# Side-chain chemistry of a minibinder against a DUF4926 protein

An exposed β-sheet that mixes hydrophobic and acidic side chains poses a chemical problem: a binder must cover the nonpolar surface without stranding charged groups or backbone atoms away from water. Here the sheet belonged to a DUF4926 domain-containing protein from Acidithiobacillus, and the binder was a helical design of 71 residues. All structures and outcomes below are computed predictions, plausible but not checked by experiment.

Target sequence: MISELDTVILVKDRPHEGLVKGDVGSVVFIHEGSKAFEVEFTTLAGDPLGVLTLAEDEIRPVSARDVPHVRGITPVATKIISLACR

Starting binder: QSAKERMVRRLVEELVRKFRIDSPEFRRRAREILVEFYERYARSGIPKSEEDLFRFLLNLGIKRMSKILAQ

Predicted starting complex, target first:
């Protein structure tokens, strides 16, 4: 059962949002009947990358058996996405 | 006075309560963060009601303040 503020893992790439499978997010809102989740993705420094509306099958809970991996983002791509979307 | 100001004030009070920190610096930082989140998300169409928007922004605020305090 996924609850608010749980850590979740993206299960497939989201290239339009600049996110990839395995990216780590936090659940910040759950829609009625758990039909959709608002998930915030950030860098390790806490810089917001965005909040995505994701279905239950697009995320999974973090597991105690997960081994964390890291990737960096390109600052230019993140800045362009922020400017274009707002 | 405004809907934004009323909601941000309520959110700051909830953060003060949640973290058990009531100082001018904490309140100032929390307000700055919540104003930014409100401006970004209040008209996004994602939260459909004021009640949902409040909960959405509160969780974002909790997440961000937790990160700041851990530094």
């Amino acid at each position: 059962m996924i609850s608010e503020l749980d850590t979740v893992i993206l299960v497939k790439d989201r290239p339009h949002e600049g996110l990839v499978k395995g990216d780590v997010g936090s659940v910040v809102f759950i829609h009625e009947g758990s039909k959709a989740f608002e998930v915030e993705f950030t860098t390790l420094a806490g810089d917001p990358l965005g909040v995505l509306t994701l279905a239950e099958d697009e995320i999974r809970p973090v597991s105690a058996r997960d081994v964390p991996h890291v990737r960096g983002i390109t600052p230019v791509a993140t800045k362009i996405i922020s400017l274009a979307c707002r | 006075q405004s809907a934004k100001e009323r909601m941000v004030r309520r959110l700051v009070e909830e953060l003060v309560r949640k973290f058990r920190i009531d100082s001018p610096e904490f309140r100032r930082r929390a307000r700055e963060i919540l104003v930014e989140f409100y401006e970004r998300y209040a008209r996004s169409g994602i939260p459909k009601s004021e009640e949902d928007l409040f909960r959405f922004l509160l969780n974002l605020g909790i997440k961000r303040m937790s990160k700041i305090l851990a530094q």

In the starting model, binder helix 3 supplied most of the interface. Its Phe56, Asn59 and Leu60 gathered around target Val28, while its Arg55 and Lys63 formed salt bridges with target Glu4 and Glu40, respectively. Each mutant was made from the best design so far and compared with it.

## Helix 3 and the preceding loop

Benchmarked against the starting design, the Ile46Tyr/Asn59Arg mutant ranked far lower for predicted binding. Binder Ile46, in the loop, had rested against target Glu38. Binder Asn59 had touched target Leu5 and Val28 and hydrogen-bonded to Glu4 and the Val28 backbone. The mutant could not be placed reliably on the target. A long arginine probably could not reproduce the bonds of the short amide, although either swap may have contributed.

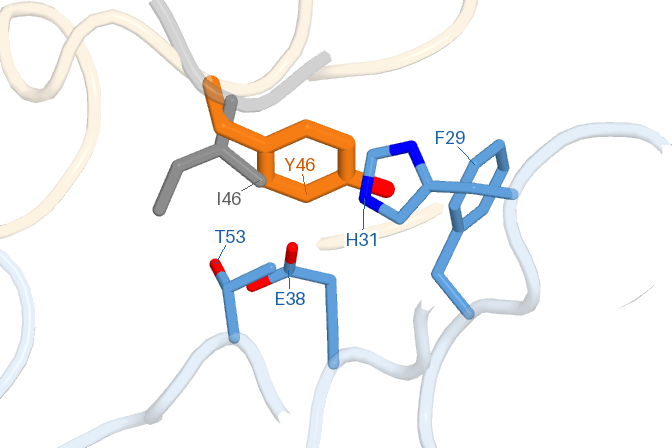
Binder Ile46Tyr is shown near target Phe29, His31 and Glu38, with the old side chain gray, the new one orange and target residues blue. Only one of the repeated predictions is pictured each time, with dashes for its possible hydrogen bonds; some don't hold up in repeat predictions, and the text doesn't count them.

After Arg55Asn/Asn59Glu, the computed affinity was far lower. The swaps removed the arginine that paired with target Glu4 and the amide that bonded to the target backbone, and no dependable binding geometry emerged. A glutamate carboxylate cannot donate a hydrogen bond and might have repelled Glu4, but its effect was not separated from the loss of the salt bridge.

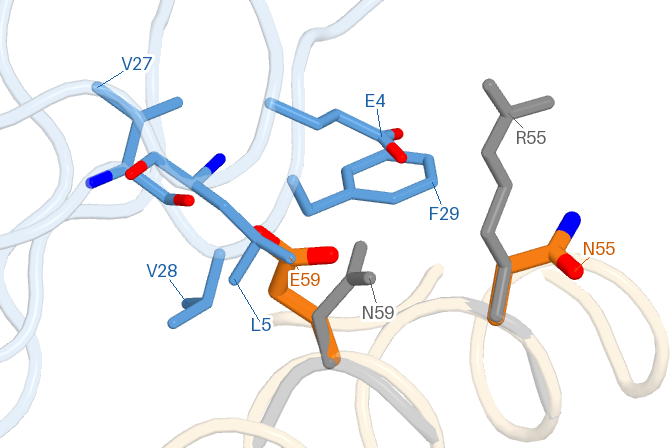
Arg55Asn/Asn59Glu is laid onto the earlier design's pose beside target Glu4, Leu5, Val28 and Phe29.

For Ile46Arg/Asn59Ile, the predicted verdict was a large loss. In principle, arginine could have paired with target Glu38 and isoleucine could have covered target Leu5 and Val28, yet the model found no convincing arrangement. This mutant shared the removal of binder Asn59 with the previous two, which pointed to that residue without isolating it.

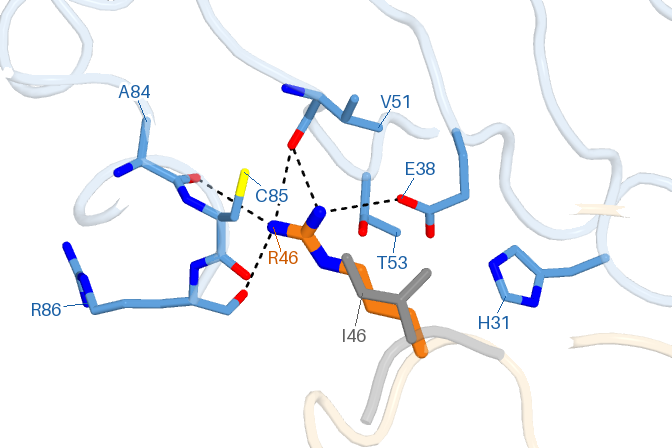
Ile46Arg is shown with target His31, Glu38, Val51 and Thr53.

With Lys63Tyr, modelled binding weakened sharply. The binder lysine had lain against target Ser26 and formed a salt bridge with Glu40, whereas the tyrosine mutant had no trustworthy placement. The lost charge or the bulk of a rigid ring could have been responsible, and this mutant alone did not distinguish them.

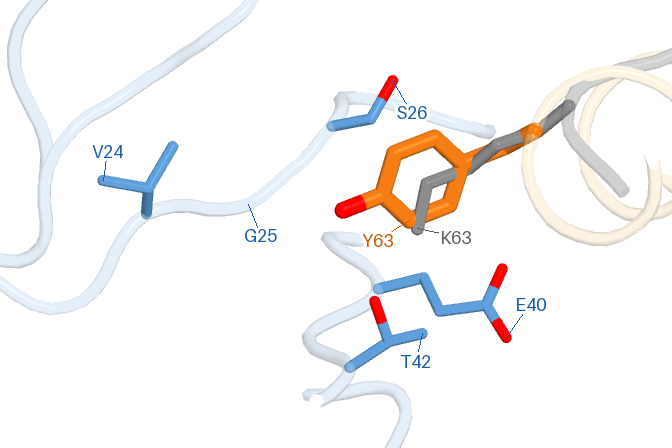
Lys63Tyr is shown with target Ser26, Glu40 and Thr42.

## Helix 2 and the face of the sheet

Once Arg40Met was made, the binder was expected to grip the target about as tightly as before. Binder Arg40, on helix 2, had only grazed target Pro48, and methionine made no lasting contact. The arginine therefore seemed to contribute little, and the starting design was retained.

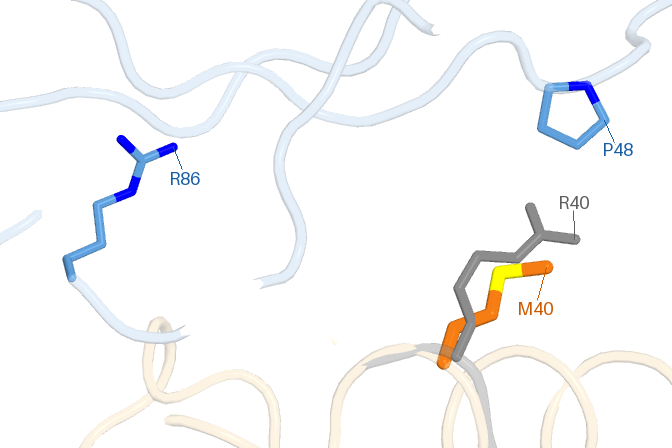
Arg40Met is shown with target Pro48 and Arg86.

In terms of predicted binding, Asp52Ser/Phe56Trp made the binder far inferior to the best design so far. Binder Asp52 had leaned on target Phe29, and binder Phe56 had nestled among target Val28, Phe29, Glu38 and Val51. The mutant's position on the target was uncertain. The larger indole may not have fitted the space occupied by phenylalanine, though the serine could also have been costly.

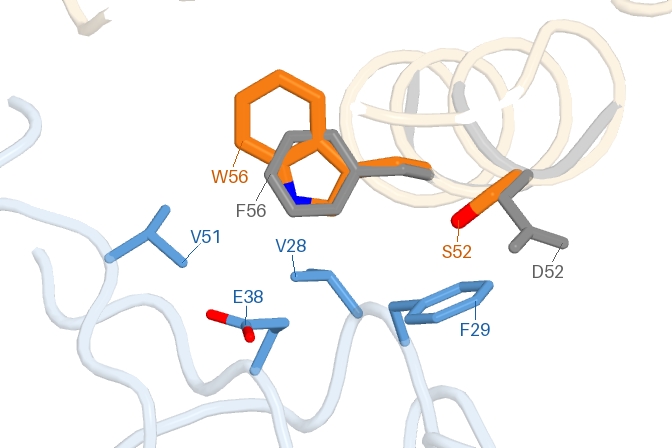
Asp52Ser/Phe56Trp is laid onto the earlier design's pose beside target Val28, Phe29, Glu38 and Val51.

Set against the best design so far, the Lys63Ile mutant ranked higher for predicted binding. Isoleucine gave up the salt bridge to target Glu40 but kept contact with Ser26 and reached Leu5 and Val28, suggesting that a branched aliphatic group suited this patch. The binder also shifted: its Arg64 took over the pairing with target Glu40 and met Pro48, while its Lys67 traded a hydrogen bond to the target Leu44 backbone for one to Thr42. Binder Phe56 lost touch with target Val51. Lys63Ile was carried forward.

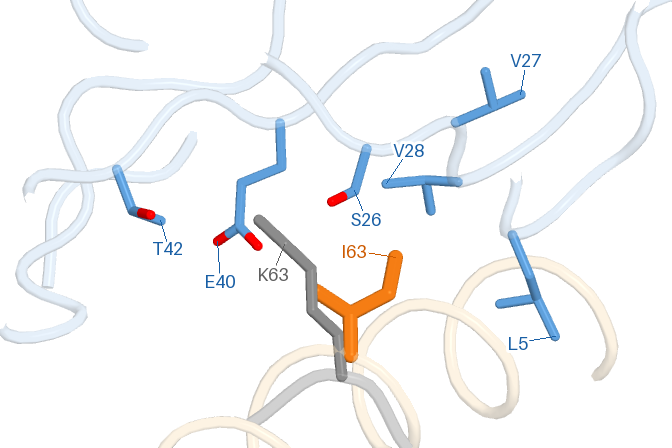
Lys63Ile is shown with target Leu5, Ser26, Val28 and Glu40.

After Lys18Arg/Lys67Gln, the computed affinity was about the same as that of the Lys63Ile design. On binder helix 1, Arg18 brushed target Leu5, where lysine had made no steady contact. Binder Gln67 kept the hydrogen bond to target Thr42 but not the packing against it, so a neutral polar group appeared adequate there. Neither swap was kept from this mutant.

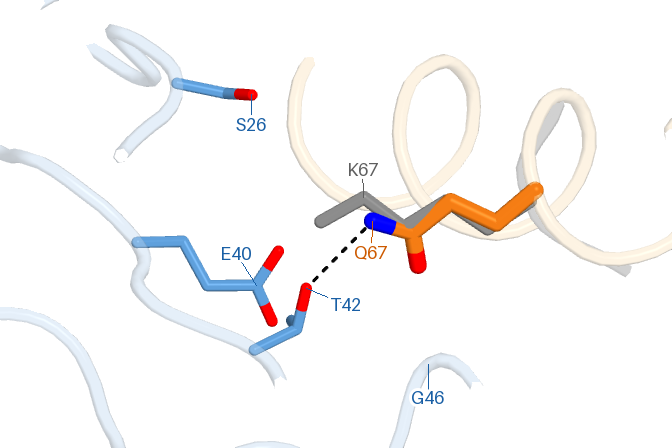
Lys67Gln is shown with target Ser26, Glu40, Thr42 and Gly46.

The modelled verdict on Arg40Phe/Leu60Ile was a large loss. Binder Phe40 reached target Leu83 and Ala84, whereas the arginine had no steady partner. Binder Ile60 kept leucine's contact with target Val28 but lost that with Glu40, and binder Tyr41 came away from target Val51. Branching near the backbone at position 60 may have spoiled the central fit, or the new ring may have displaced helix 2.

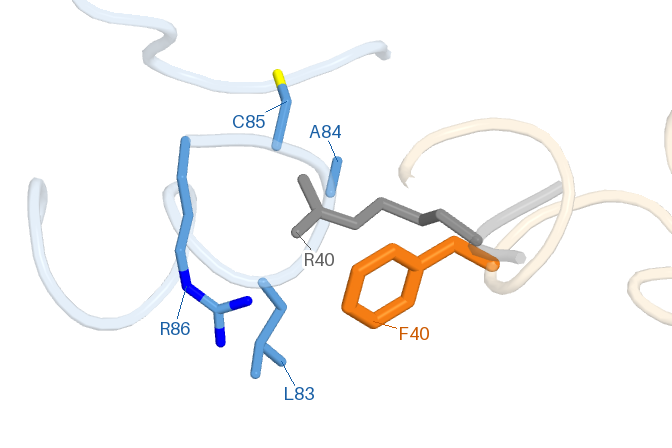
Arg40Phe is shown with target Leu83, Ala84, Cys85 and Arg86.

## From the middle of helix 3 to the C-terminus

With Asn59Tyr, predicted binding weakened greatly. The amide that had bonded to target Glu4 and the Val28 backbone was gone, and the complex could no longer be modelled with confidence. Because this swap came alone, it tied the loss to binder position 59, where a ring probably lacked both the room and the geometry to replace asparagine.

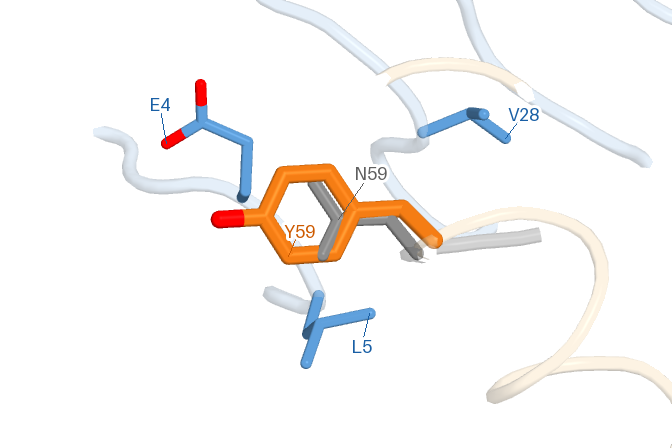
Asn59Tyr is shown with target Glu4, Leu5 and Val28.

Once Gln71Ser was introduced, the binder was predicted to hold the target about as firmly as the best design so far. The terminal glutamine had hydrogen-bonded to the backbone of target Ala45, and the shorter serine found no regular partner. A bond at a chain end, where water competes readily, was presumably worth little. The swap was not retained.

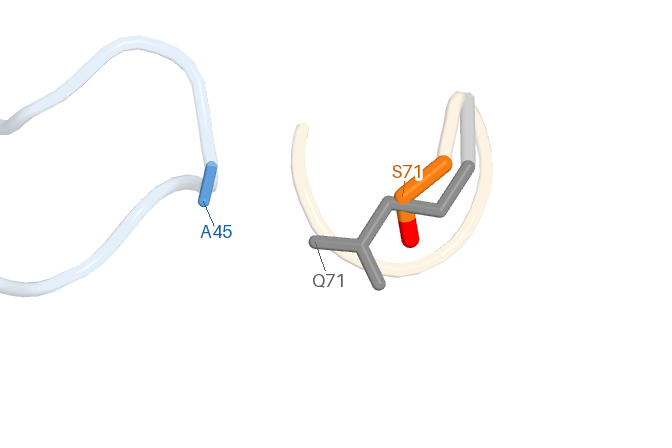
Gln71Ser is shown with target Ala45.

In terms of computed binding, Lys67Arg left the binder on par with the best design so far. Arginine preserved lysine's hydrogen bond and packing with target Thr42, and added a hydrogen bond to Ser26 and a salt bridge to Glu40. These additions brought no clear benefit, perhaps because binder Arg64 already paired with that carboxylate. Lysine stayed.

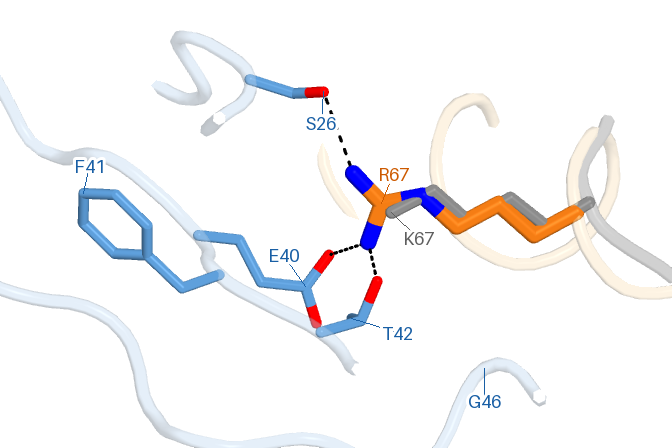
Lys67Arg is shown with target Ser26, Glu40 and Thr42.

Compared with the best design so far, the Ile63Phe mutant ranked far lower for predicted binding. Phenylalanine touched target Leu5, Ser26 and Val28, as isoleucine had, and also Val27, while binder Lys67 gained contact with target Gly46. The contacts alone did not explain the loss. Together with the earlier tyrosine, the result suggested that an aromatic ring at position 63 was too bulky for the helix to seat well.

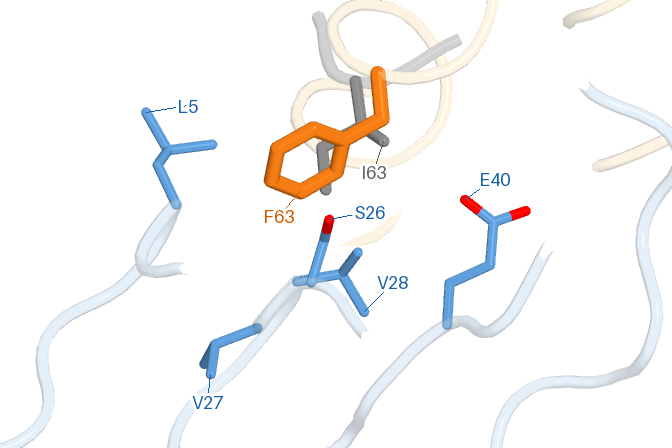
Ile63Phe is shown with target Leu5, Ser26, Val27 and Val28.

After Asn59Trp, the expected affinity was far lower. No credible complex was obtained with an indole in place of the amide that had engaged target Glu4, Leu5 and Val28. Basic, acidic, aliphatic and aromatic replacements had all accompanied large losses, consistent with a need for both the small size and the hydrogen-bonding pattern of asparagine.

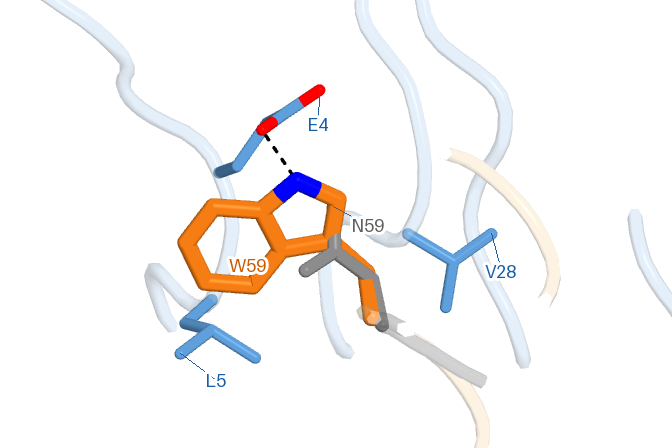
Asn59Trp is shown with target Glu4, Leu5 and Val28.

## The rim of the interface

For Arg64Leu, the predicted verdict was a loss. Binder Arg64 had formed a salt bridge with target Glu40 and lain against Pro48, whereas leucine only skimmed Glu40. A short nonpolar side chain probably left that acid less well compensated, particularly in a design that no longer had lysine at position 63.

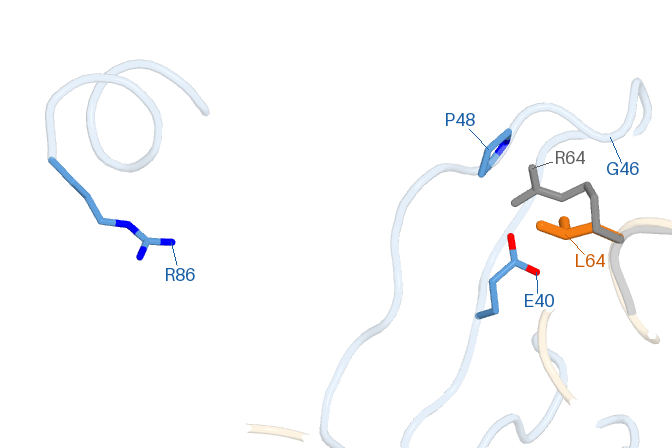
Arg64Leu is shown with target Glu40, Gly46 and Pro48.

With Glu36Tyr/Lys67Leu, modelled binding weakened. On binder helix 2, Glu36 had made no steady contact, and tyrosine only just reached target Ala84 and Cys85. Binder Leu67 sat against target Thr42 and Gly46 but could not hydrogen-bond to Thr42, while binder Arg64 gained a bond to the Gly46 backbone. Loss of the Thr42 bond was a plausible cause, since the tolerated glutamine and arginine both kept it, but the tyrosine could not be excluded.

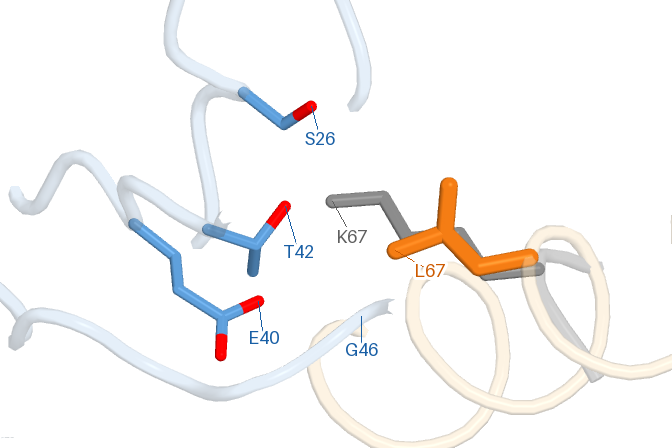
Lys67Leu is shown with target Ser26, Glu40, Thr42 and Gly46.

Once Lys18Arg/Pro47Val was made, the binder was predicted to grip the target more tightly than the best design so far. In the binder loop, Pro47 had lacked a steady partner, whereas valine settled against target Phe29. Binder Arg18 again grazed target Leu5, and binder Phe56 regained target Val51. Valine may have helped by covering the aromatic ring or relaxing the loop, especially as Lys18Arg had earlier appeared in a neutral pair, but neither swap was tested alone. Both were carried forward.

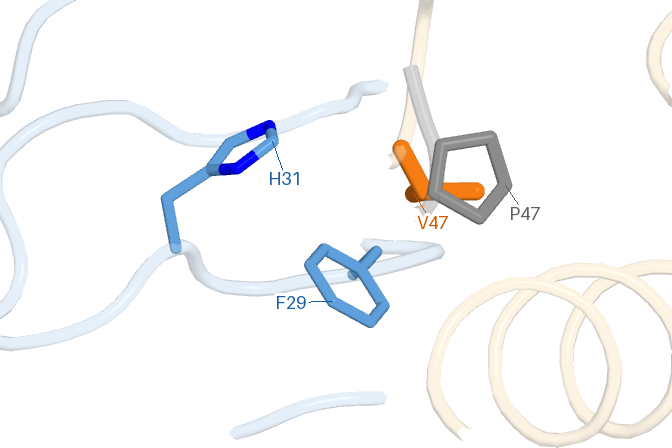
Pro47Val is shown with target Phe29 and His31.

## The whole interface

The best design overall was Lys18Arg/Pro47Val/Lys63Ile, which ranked far above the starting design for predicted binding and had a confidently modelled interface.

Final binder: QSAKERMVRRLVEELVRRFRIDSPEFRRRAREILVEFYERYARSGIVKSEEDLFRFLLNLGIIRMSKILAQ

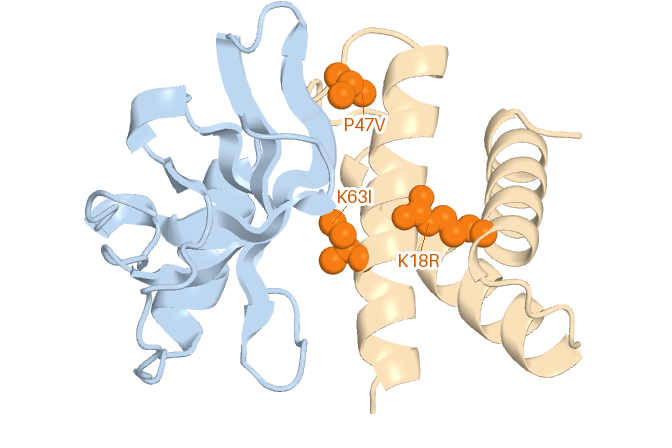
The final complex is shown with the target pale blue, the binder pale orange and the Lys18Arg/Pro47Val/Lys63Ile side chains as orange spheres.

The predictions favored a helix anchored by asparagine at binder position 59, bonded to target Glu4 and the Val28 backbone. Around it they favored closely fitted hydrophobic residues: isoleucine at 63 against target Leu5 and Val28 and, on the less direct evidence of paired swaps, phenylalanine at 56, leucine at 60 and valine at 47 beside target Phe29.

At the edges, the preferred design met target Glu40 with binder Arg64 and target Glu4 with binder Arg55, although the latter was never changed alone. Binder position 67 appeared to want a hydrogen-bond donor for target Thr42, charged or not, while positions 40 and 71 tolerated methionine and serine, respectively. The predictions argued against replacing binder Asn59, placing an aromatic ring at 63, or trading the polar partners of target Glu40 and probably Thr42 for leucine. They favored side chains of matching shape and chemistry over those that merely touched more of the target.